# Side-chain replacements in an antibody Fv against a thioredoxin domain-containing protein

The target is a thioredoxin domain-containing protein from Candidatus Kryptonia.

Target sequence: MKIQFLYFSDCPNHKKARENLLEAIEKARIKDYHIEEIEIKTEEEALKYKFPGSPTIRVNGVDVDPSYMDSGNYGMTCRIYKINGQFYGAPTVEMIKEALEDASFYEGIKEVGGCC

Starting Fv, numbered sequentially along each chain: VH: DVQLQESGPSLVKPSQTLSLTCSVTGDSISRTAWSWIRKFPGNRLEYMGYVYILGLTYYNPSLKSRISITRDTSKNQYYLDLNSVTTEDTATYYCANYSLRYWGQGTLVTVSA VL: DIVLTQSPATLSVTPGNSVSLSCRASQSVDTSLHWYQQKSHESPRLLIKYASTLESGIPSRFRGRGRGTRFRLSINSVETEDFGMYFCQQSRDDPTTFGGGTKLEIK

Every structure here is predicted, and every verdict on binding is computed from those models rather than measured.

## Variant 1: heavy-chain p.Asn97Arg

The heavy-chain p.Asn97Arg variant is built from the starting Fv and is predicted to bind neither more strongly nor more weakly. In CDR-H3, Asn97 hydrogen-bonds to target Asp10, and arginine turns this into a salt bridge. Elsewhere, heavy-chain Leu54 leaves target Phe87, and light-chain Asp93 approaches the like-charged target Glu19, so gains and costs may cancel. The starting Fv remains the template, meaning the best design so far.

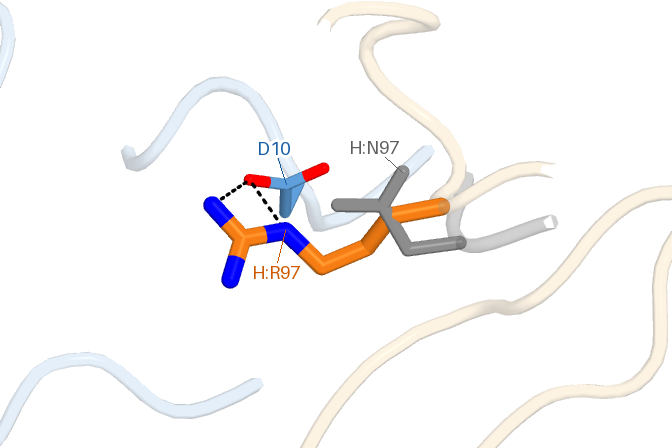
Heavy-chain p.Asn97Arg beside target Asp10, with the old side chain gray, the new one orange and the target blue. In every panel, a dashed line is a polar contact in that particular model; a bond that most other predictions lack is treated as absent in the text.

## Variant 2: heavy-chain p.Leu56Phe and light-chain p.Asp94Glu

With heavy-chain p.Leu56Phe and light-chain p.Asp94Glu, predicted binding is on par with the template. In CDR-H2, Leu56 only grazes target Ile80, whereas phenylalanine rests against Ile80 and Phe87. In CDR-L3, the longer glutamate keeps the charge of Asp94 but loses its salt bridge to target Lys15. One effect may offset the other, and neither replacement is kept.

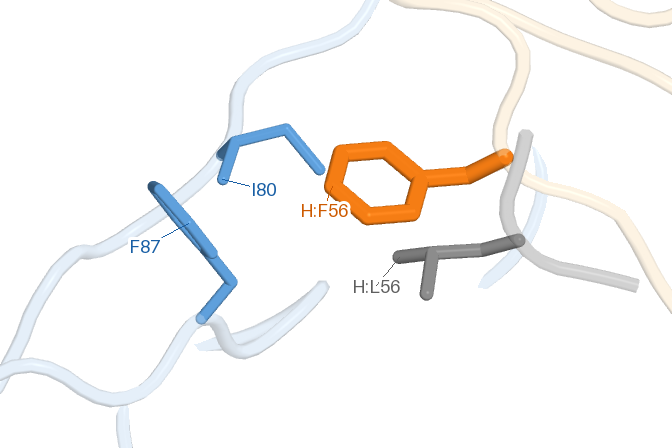
Heavy-chain p.Leu56Phe with target Ile80 and Phe87.

## Variant 3: heavy-chain p.Thr32Phe

The heavy-chain p.Thr32Phe variant looks like a worse binder than the template in the prediction. Thr32 in CDR-H1 sits against target Phe8 and Cys78. A benzyl group may be too bulky for that space, although the modelled complex is too uncertain to show it. Threonine stays.

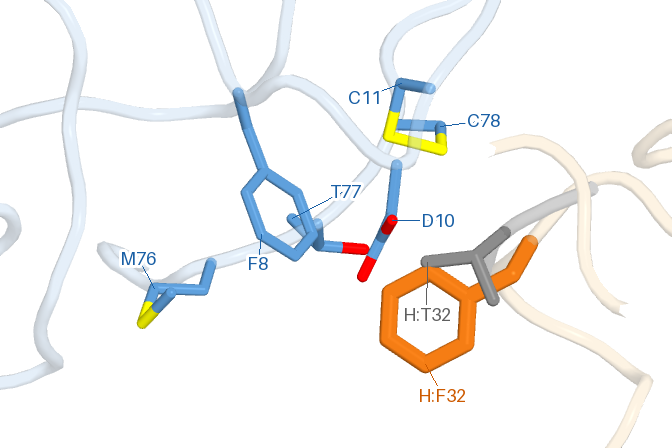
Heavy-chain p.Thr32Phe among target Phe8, Asp10, Met76 and Cys78.

## Variant 4: heavy-chain p.Arg31Lys and p.Thr32Ile, light-chain p.Ser91Phe

Against the template, heavy-chain p.Arg31Lys and p.Thr32Ile with light-chain p.Ser91Phe give better predicted binding. Heavy-chain Lys31 preserves the backbone hydrogen bonds to target Thr77 and Cys78, and light-chain Phe91 preserves the one to target Lys15. Heavy-chain Ile32 still meets target Phe8 and Cys78 and now reaches Asp10, against which heavy-chain Asn97 also settles.

Isoleucine is branched like threonine but larger and nonpolar, so it may fill the space better, though its share of the gain cannot be separated. All three replacements enter the template.

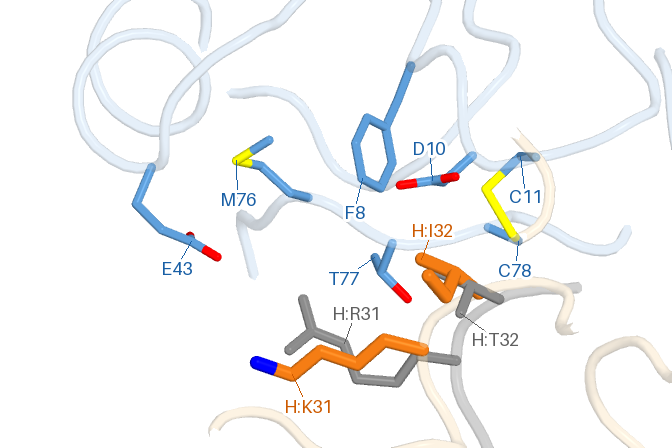
Heavy-chain p.Arg31Lys and p.Thr32Ile with target Phe8, Asp10, Thr77 and Cys78.

## Variant 5: heavy-chain p.Tyr98Arg

Built from this new template, the heavy-chain p.Tyr98Arg variant is predicted to be much the weaker binder. Tyr98 in CDR-H3 lies across target Asp10, Cys11 and Pro12, where a loop enters a helix. Arginine retains only the contacts with Asp10. Light-chain Tyr50 gains a hydrogen bond to target Glu39, while light-chain Phe91 loses its bond to target Lys15. A flexible, charged chain seems a poor substitute for the ring, and tyrosine stays.

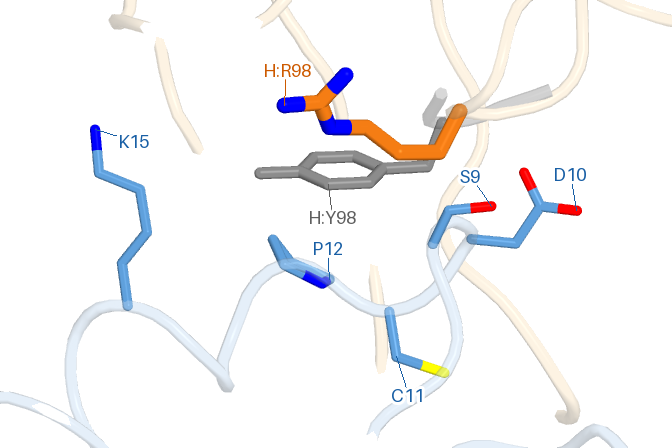
Heavy-chain p.Tyr98Arg with target Asp10, Cys11, Pro12 and Lys15.

## Variant 6: heavy-chain p.Ile32Thr and p.Ile53Thr

Heavy-chain p.Ile32Thr and p.Ile53Thr are expected to make a poorer binder than the template. Thr32 no longer reaches target Asp10. In CDR-H2, Ile53 touches target Cys78, Arg79 and Ile80, but threonine meets only Ile80. Both side chains become smaller and more polar, which probably loosens the fit. Neither is carried forward.

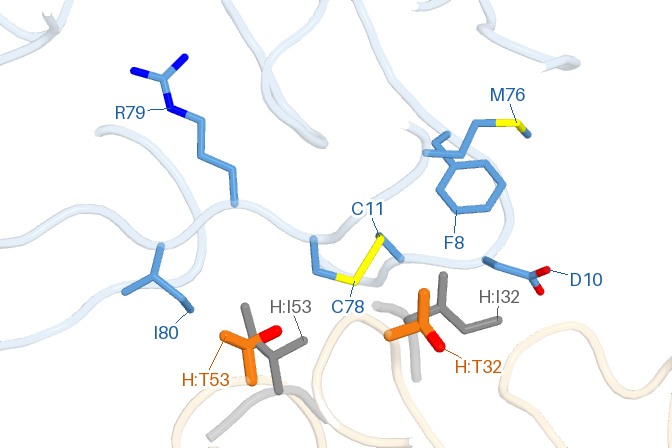
Heavy-chain p.Ile32Thr and p.Ile53Thr with target Phe8, Asp10, Cys78, Arg79 and Ile80.

## Variant 7: heavy-chain p.Tyr52Asp, p.Asn97Ile and p.Tyr98Trp

The variant with heavy-chain p.Tyr52Asp, p.Asn97Ile and p.Tyr98Trp looks, as modelled, like a far worse binder. In the template, Tyr52 in CDR-H2 contacts target Pro12, Cys78 and Ile80 and hydrogen-bonds to Asn13 and the Arg79 backbone. Heavy-chain Asn97 and Tyr98 both hold target Asp10. An isoleucine side chain cannot hydrogen-bond as asparagine does, but without a reliable model of this complex, the loss cannot be traced to one replacement. The template stands.

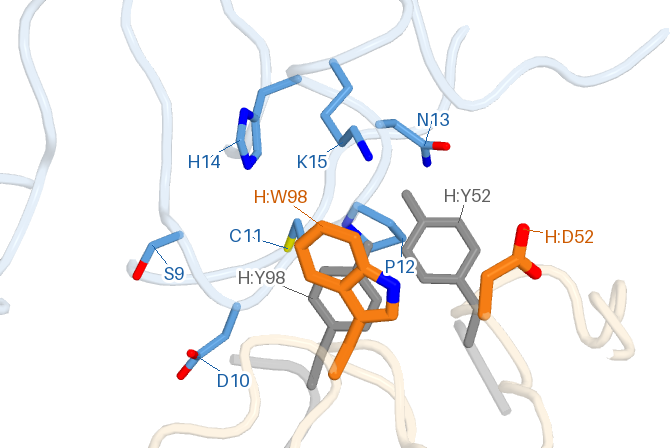
Heavy-chain p.Tyr98Trp and p.Tyr52Asp along target Ser9 through Lys15.

## Variant 8: heavy-chain p.Ala33Asp and p.Tyr52Met

Compared with the template, heavy-chain p.Ala33Asp plus p.Tyr52Met is computed to bind far worse. Ala33 in CDR-H1 touches target Pro12 and bonds backbone to backbone with target Asp10. Aspartate would bring a negative charge near that acidic residue, while methionine removes the ring and hydroxyl of heavy-chain Tyr52. These are only possible causes, since the variant's placement on the target is uncertain. Both replacements are dropped.

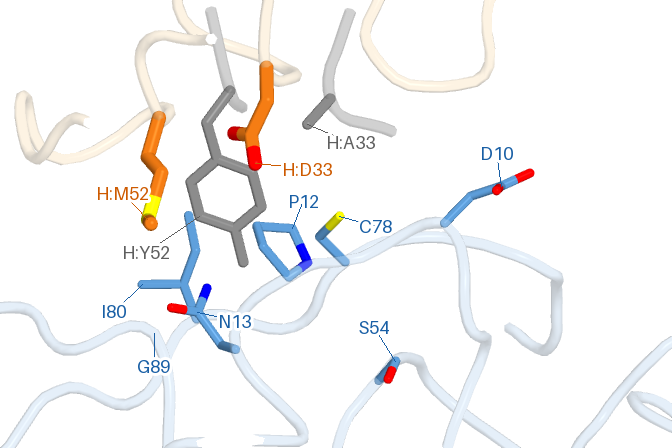
Heavy-chain p.Tyr52Met and p.Ala33Asp with target Asp10, Pro12, Asn13 and Ile80.

## Variant 9: heavy-chain p.Ser99His

The heavy-chain p.Ser99His variant, made from the template, is predicted to be the weaker binder. Ser99 in CDR-H3 hydrogen-bonds to target Asp10 through both backbone and hydroxyl. Histidine keeps the backbone bond and leans on target Ser9, which apparently does not make up for the missing side-chain bond. Serine stays.

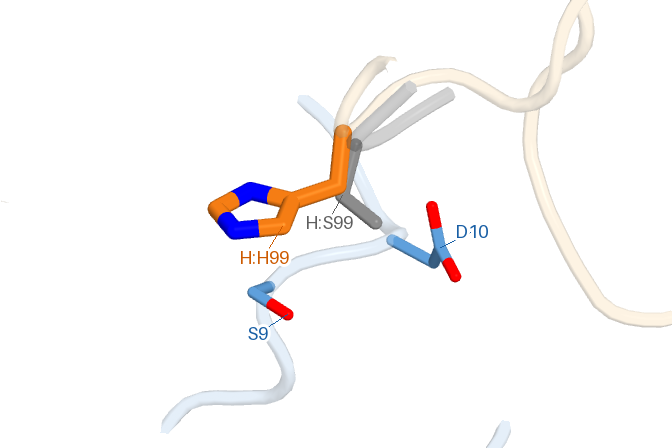
Heavy-chain p.Ser99His beside target Ser9 and Asp10.

## Variant 10: heavy-chain p.Tyr52Asp and light-chain p.Arg92Lys

With heavy-chain p.Tyr52Asp and light-chain p.Arg92Lys, the Fv is expected to bind better than the template. Heavy-chain Asp52 gives up the tyrosine's broad contacts and only brushes target Pro12 and Asn13. In CDR-L3, Arg92 skims target Lys15, whereas Lys92 has no consistent partner.

The replaced residues' own contacts therefore do not explain the gain. It may come from their neighbors: heavy-chain Leu54 now reaches target Tyr88, and heavy-chain Tyr98 hydrogen-bonds to target Lys15, which loses its bond to light-chain Phe91. Both replacements join the template. Since p.Tyr52Asp also appears in variant 7, a losing combination evidently does not rule out each of its members.

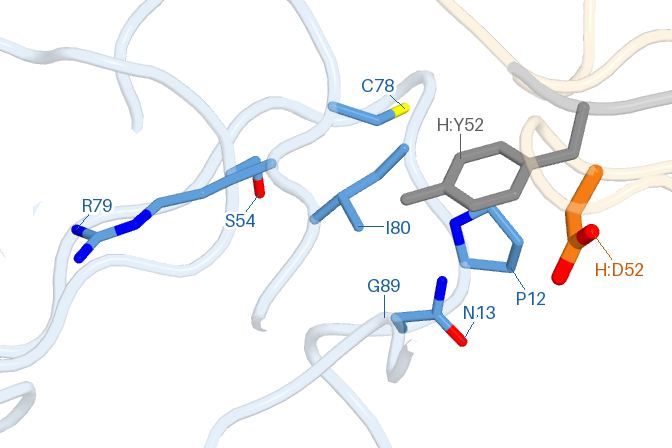
Heavy-chain p.Tyr52Asp with target Pro12, Asn13, Cys78, Arg79 and Ile80.

## Variant 11: heavy-chain p.Lys31Met, p.Ile53Met and p.Tyr98His

In the prediction, the variant with heavy-chain p.Lys31Met, p.Ile53Met and p.Tyr98His looks like a far worse binder. Met31 keeps the backbone bonds to target Thr77 and Cys78, and Met53 still meets target Cys78 and Ile80. His98 touches target Asp10 and Pro12 but loses Cys11 and the hydrogen bonds to Asp10 and Lys15. The smaller ring is the likeliest cause, though it is not tested alone. None of the replacements is kept.

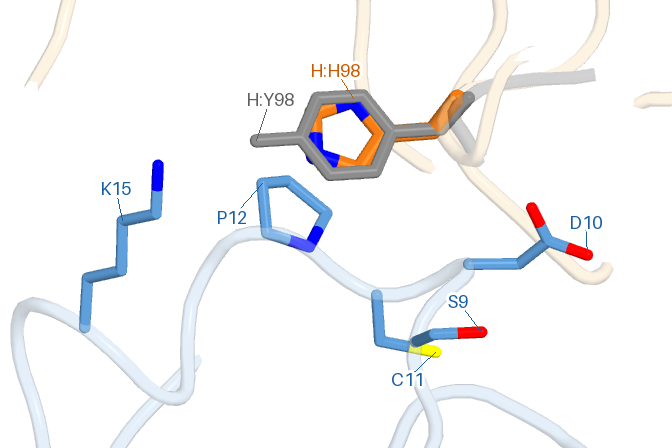
Heavy-chain p.Tyr98His with target Asp10, Cys11, Pro12 and Lys15.

## Variant 12: heavy-chain p.Ile32Thr and p.Asp52Asn, light-chain p.Asp93Thr

Set against the template, heavy-chain p.Ile32Thr and p.Asp52Asn with light-chain p.Asp93Thr give far worse computed binding. Of the original residues, only Ile32 is firmly engaged, against target Phe8, Asp10 and Cys78. Heavy-chain Asp52 makes glancing contact, and light-chain Asp93 makes none that persists. Reduced packing or the removal of negative charge could matter, but no dependable binding arrangement emerges to settle the question. The template is unchanged.

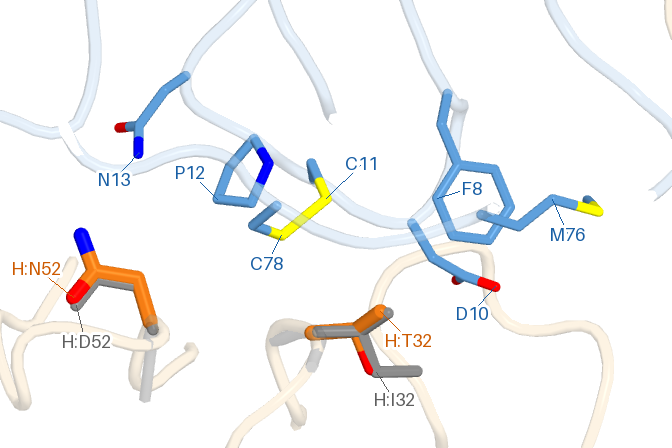
Heavy-chain p.Ile32Thr and p.Asp52Asn with target Phe8, Asp10, Pro12, Asn13 and Cys78.

## Variant 13: heavy-chain p.Ile53Val

The heavy-chain p.Ile53Val variant is built from the template and is predicted to be the stronger binder. Valine rests on target Cys78 and Ile80 just as isoleucine does, so the contacts offer no explanation. Perhaps a side chain one carbon smaller, still branched and nonpolar, sits more comfortably against this loop. Because the replacement is made alone, it earns the credit, and Val53 enters the template.

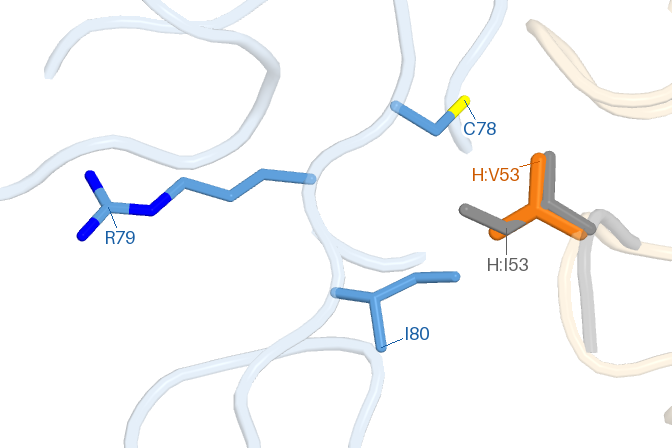
Heavy-chain p.Ile53Val beside target Cys78, Arg79 and Ile80.

## Variant 14: heavy-chain p.Lys31Ala, p.Tyr50Ile and p.Ser99Asn

Heavy-chain p.Lys31Ala, p.Tyr50Ile and p.Ser99Asn are expected to yield a much poorer binder. In the template, Lys31 holds target Thr77 and Cys78 through its backbone, which alanine could in principle also do. Tyr50 in CDR-H2 lies against target Pro12, and Ser99 in CDR-H3 engages target Ser9 and Asp10. These side-chain contacts seem more vulnerable, but the variant cannot be placed on the target with confidence. It is set aside.

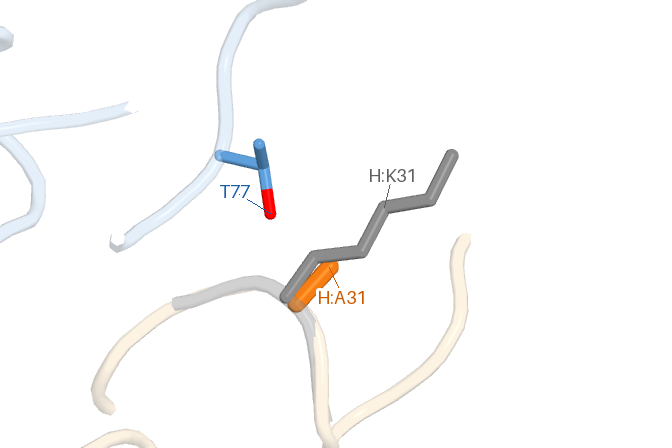
Heavy-chain p.Lys31Ala near target Thr77, with the variant laid onto the template's pose.

## Variant 15: heavy-chain p.Ile32Ser and p.Tyr98Phe

As modelled, the variant with heavy-chain p.Ile32Ser and p.Tyr98Phe looks like a far worse binder than the template. Serine offers less surface to target Phe8, Asp10 and Cys78, and phenylalanine lacks a hydroxyl to bond with target Lys15. Either could be costly, but the predicted complex is too unreliable to reveal the new contacts. Both replacements are discarded.

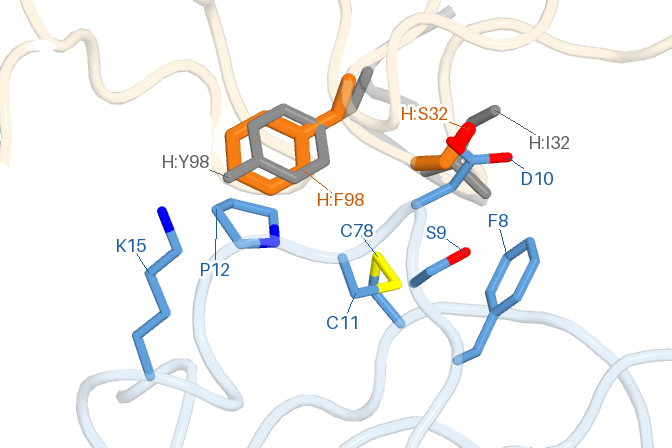
Heavy-chain p.Tyr98Phe and p.Ile32Ser with target Phe8, Asp10, Pro12, Lys15 and Cys78.

## Variant 16: heavy-chain p.Ser99Gln

Relative to the template, heavy-chain p.Ser99Gln is computed to bind far worse. Glutamine touches target Ser9 and Asp10, keeps the backbone bond to Asp10 and adds a hydrogen bond to the Ser9 backbone. Like histidine, however, it loses the side-chain bond to target Asp10. This suggests that a small, well-placed hydroxyl is worth more here than extra contact, and serine stays.

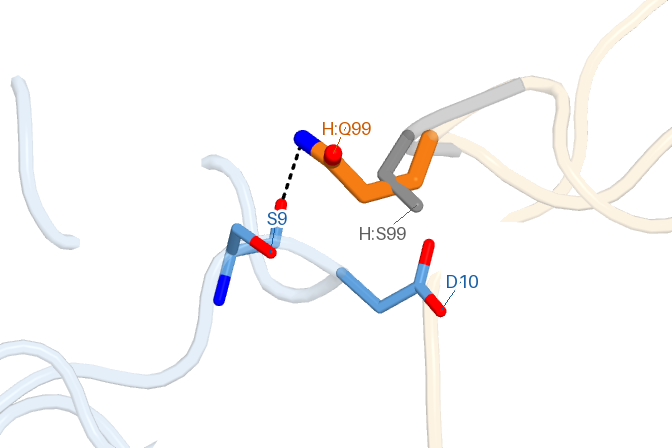
Heavy-chain p.Ser99Gln beside target Ser9 and Asp10.

## Variant 17: heavy-chain p.Ile32Thr, light-chain p.Phe91Ser and p.Pro95Asn

Built with heavy-chain p.Ile32Thr and light-chain p.Phe91Ser and p.Pro95Asn, this variant is predicted to bind much more weakly than the template. Heavy-chain Thr32 keeps isoleucine's partners, and light-chain Ser91 and Asp93 gain backbone bonds to target Lys15. However, heavy-chain Tyr98 loses its backbone bond to target Asp10, and light-chain Tyr50 loses the hydrogen bond to target Glu39 that the template now has.

Neither residue at light-chain position 95 steadily touches the target, but removing a rigid proline might reshape CDR-L3. The template is retained.

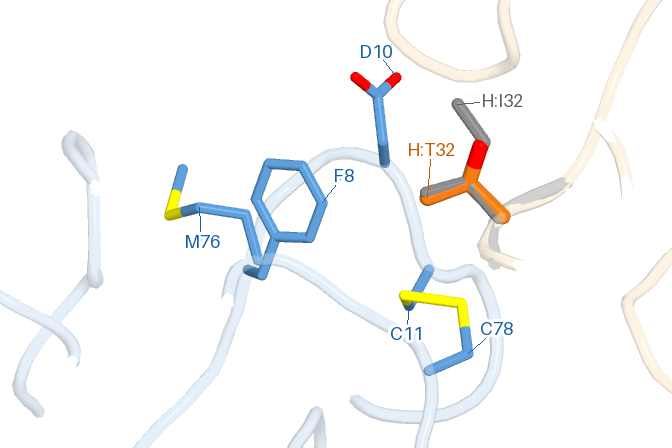
Heavy-chain p.Ile32Thr with target Phe8, Asp10 and Cys78.

## Variant 18: heavy-chain p.Tyr98Trp

With heavy-chain p.Tyr98Trp, the Fv is expected to be a far poorer binder than the template. Tryptophan keeps the backbone bond to target Asp10 and touches Asp10, Pro12 and Lys15, but loses the Cys11 contact and the hydrogen bond to Lys15. Light-chain Tyr50 also loses its bond to target Glu39. An aromatic ring alone seems insufficient without tyrosine's shape and hydroxyl, and Tyr98 stays.

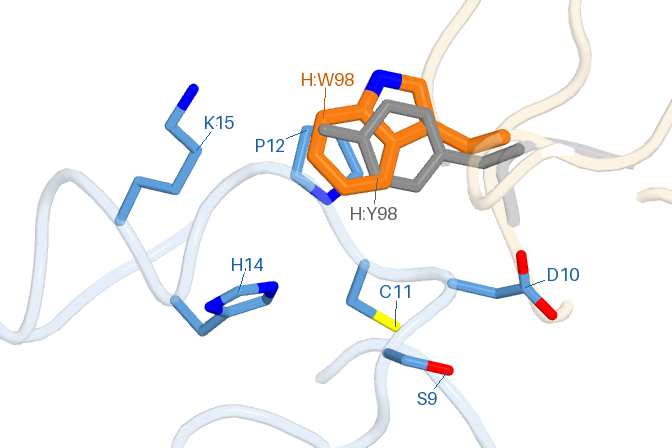
Heavy-chain p.Tyr98Trp with target Asp10, Cys11, Pro12 and Lys15.

## The resulting design

The best design is variant 13, predicted to bind far better than the starting Fv through a confidently modelled interface. It carries heavy-chain p.Arg31Lys, p.Thr32Ile, p.Tyr52Asp and p.Ile53Val, with light-chain p.Ser91Phe and p.Arg92Lys.

Final sequence: VH: DVQLQESGPSLVKPSQTLSLTCSVTGDSISKIAWSWIRKFPGNRLEYMGYVDVLGLTYYNPSLKSRISITRDTSKNQYYLDLNSVTTEDTATYYCANYSLRYWGQGTLVTVSA VL: DIVLTQSPATLSVTPGNSVSLSCRASQSVDTSLHWYQQKSHESPRLLIKYASTLESGIPSRFRGRGRGTRFRLSINSVETEDFGMYFCQQFKDDPTTFGGGTKLEIK

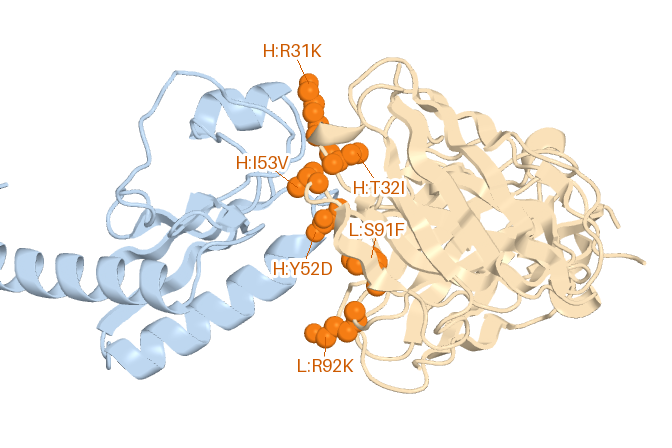
The whole final complex, with the target pale blue, the binder pale orange and side chains that differ from the start as orange spheres.

## What this target wants from a binder

The predictions favor a close grip on the target from Phe8 to Lys15, centered on Asp10. Heavy-chain Ala33, Asn97, Tyr98 and Ser99 all hydrogen-bond to that aspartate, and offering it a salt bridge from position 97 brings no net gain. Heavy-chain position 98 is best served by tyrosine, which covers target Asp10 through Pro12 and bonds to Lys15, and position 99 by serine's small hydroxyl. Heavy-chain Ala33 and Tyr50 also rest against target Pro12.

Around target Cys78 and Ile80, the models favor modest, branched, nonpolar side chains: valine at heavy-chain position 53 and, with less direct evidence, isoleucine at 32. Heavy-chain Leu54 extends this patch to target Phe87 and Tyr88, while heavy-chain position 31 works through its backbone and position 52 need not be aromatic. The light chain adds polar contacts, from its Asp94 to target Lys15 and from its Tyr50 to target Glu39.

On the heavy chain, the predictions argue against phenylalanine at 32, arginine or tryptophan at 98, and histidine or glutamine at 99. Going to small polar residues at heavy-chain positions 32 or 53, placing an acid at heavy-chain position 33 and removing light-chain Pro95 also look unfavorable, though only from variants that combine replacements.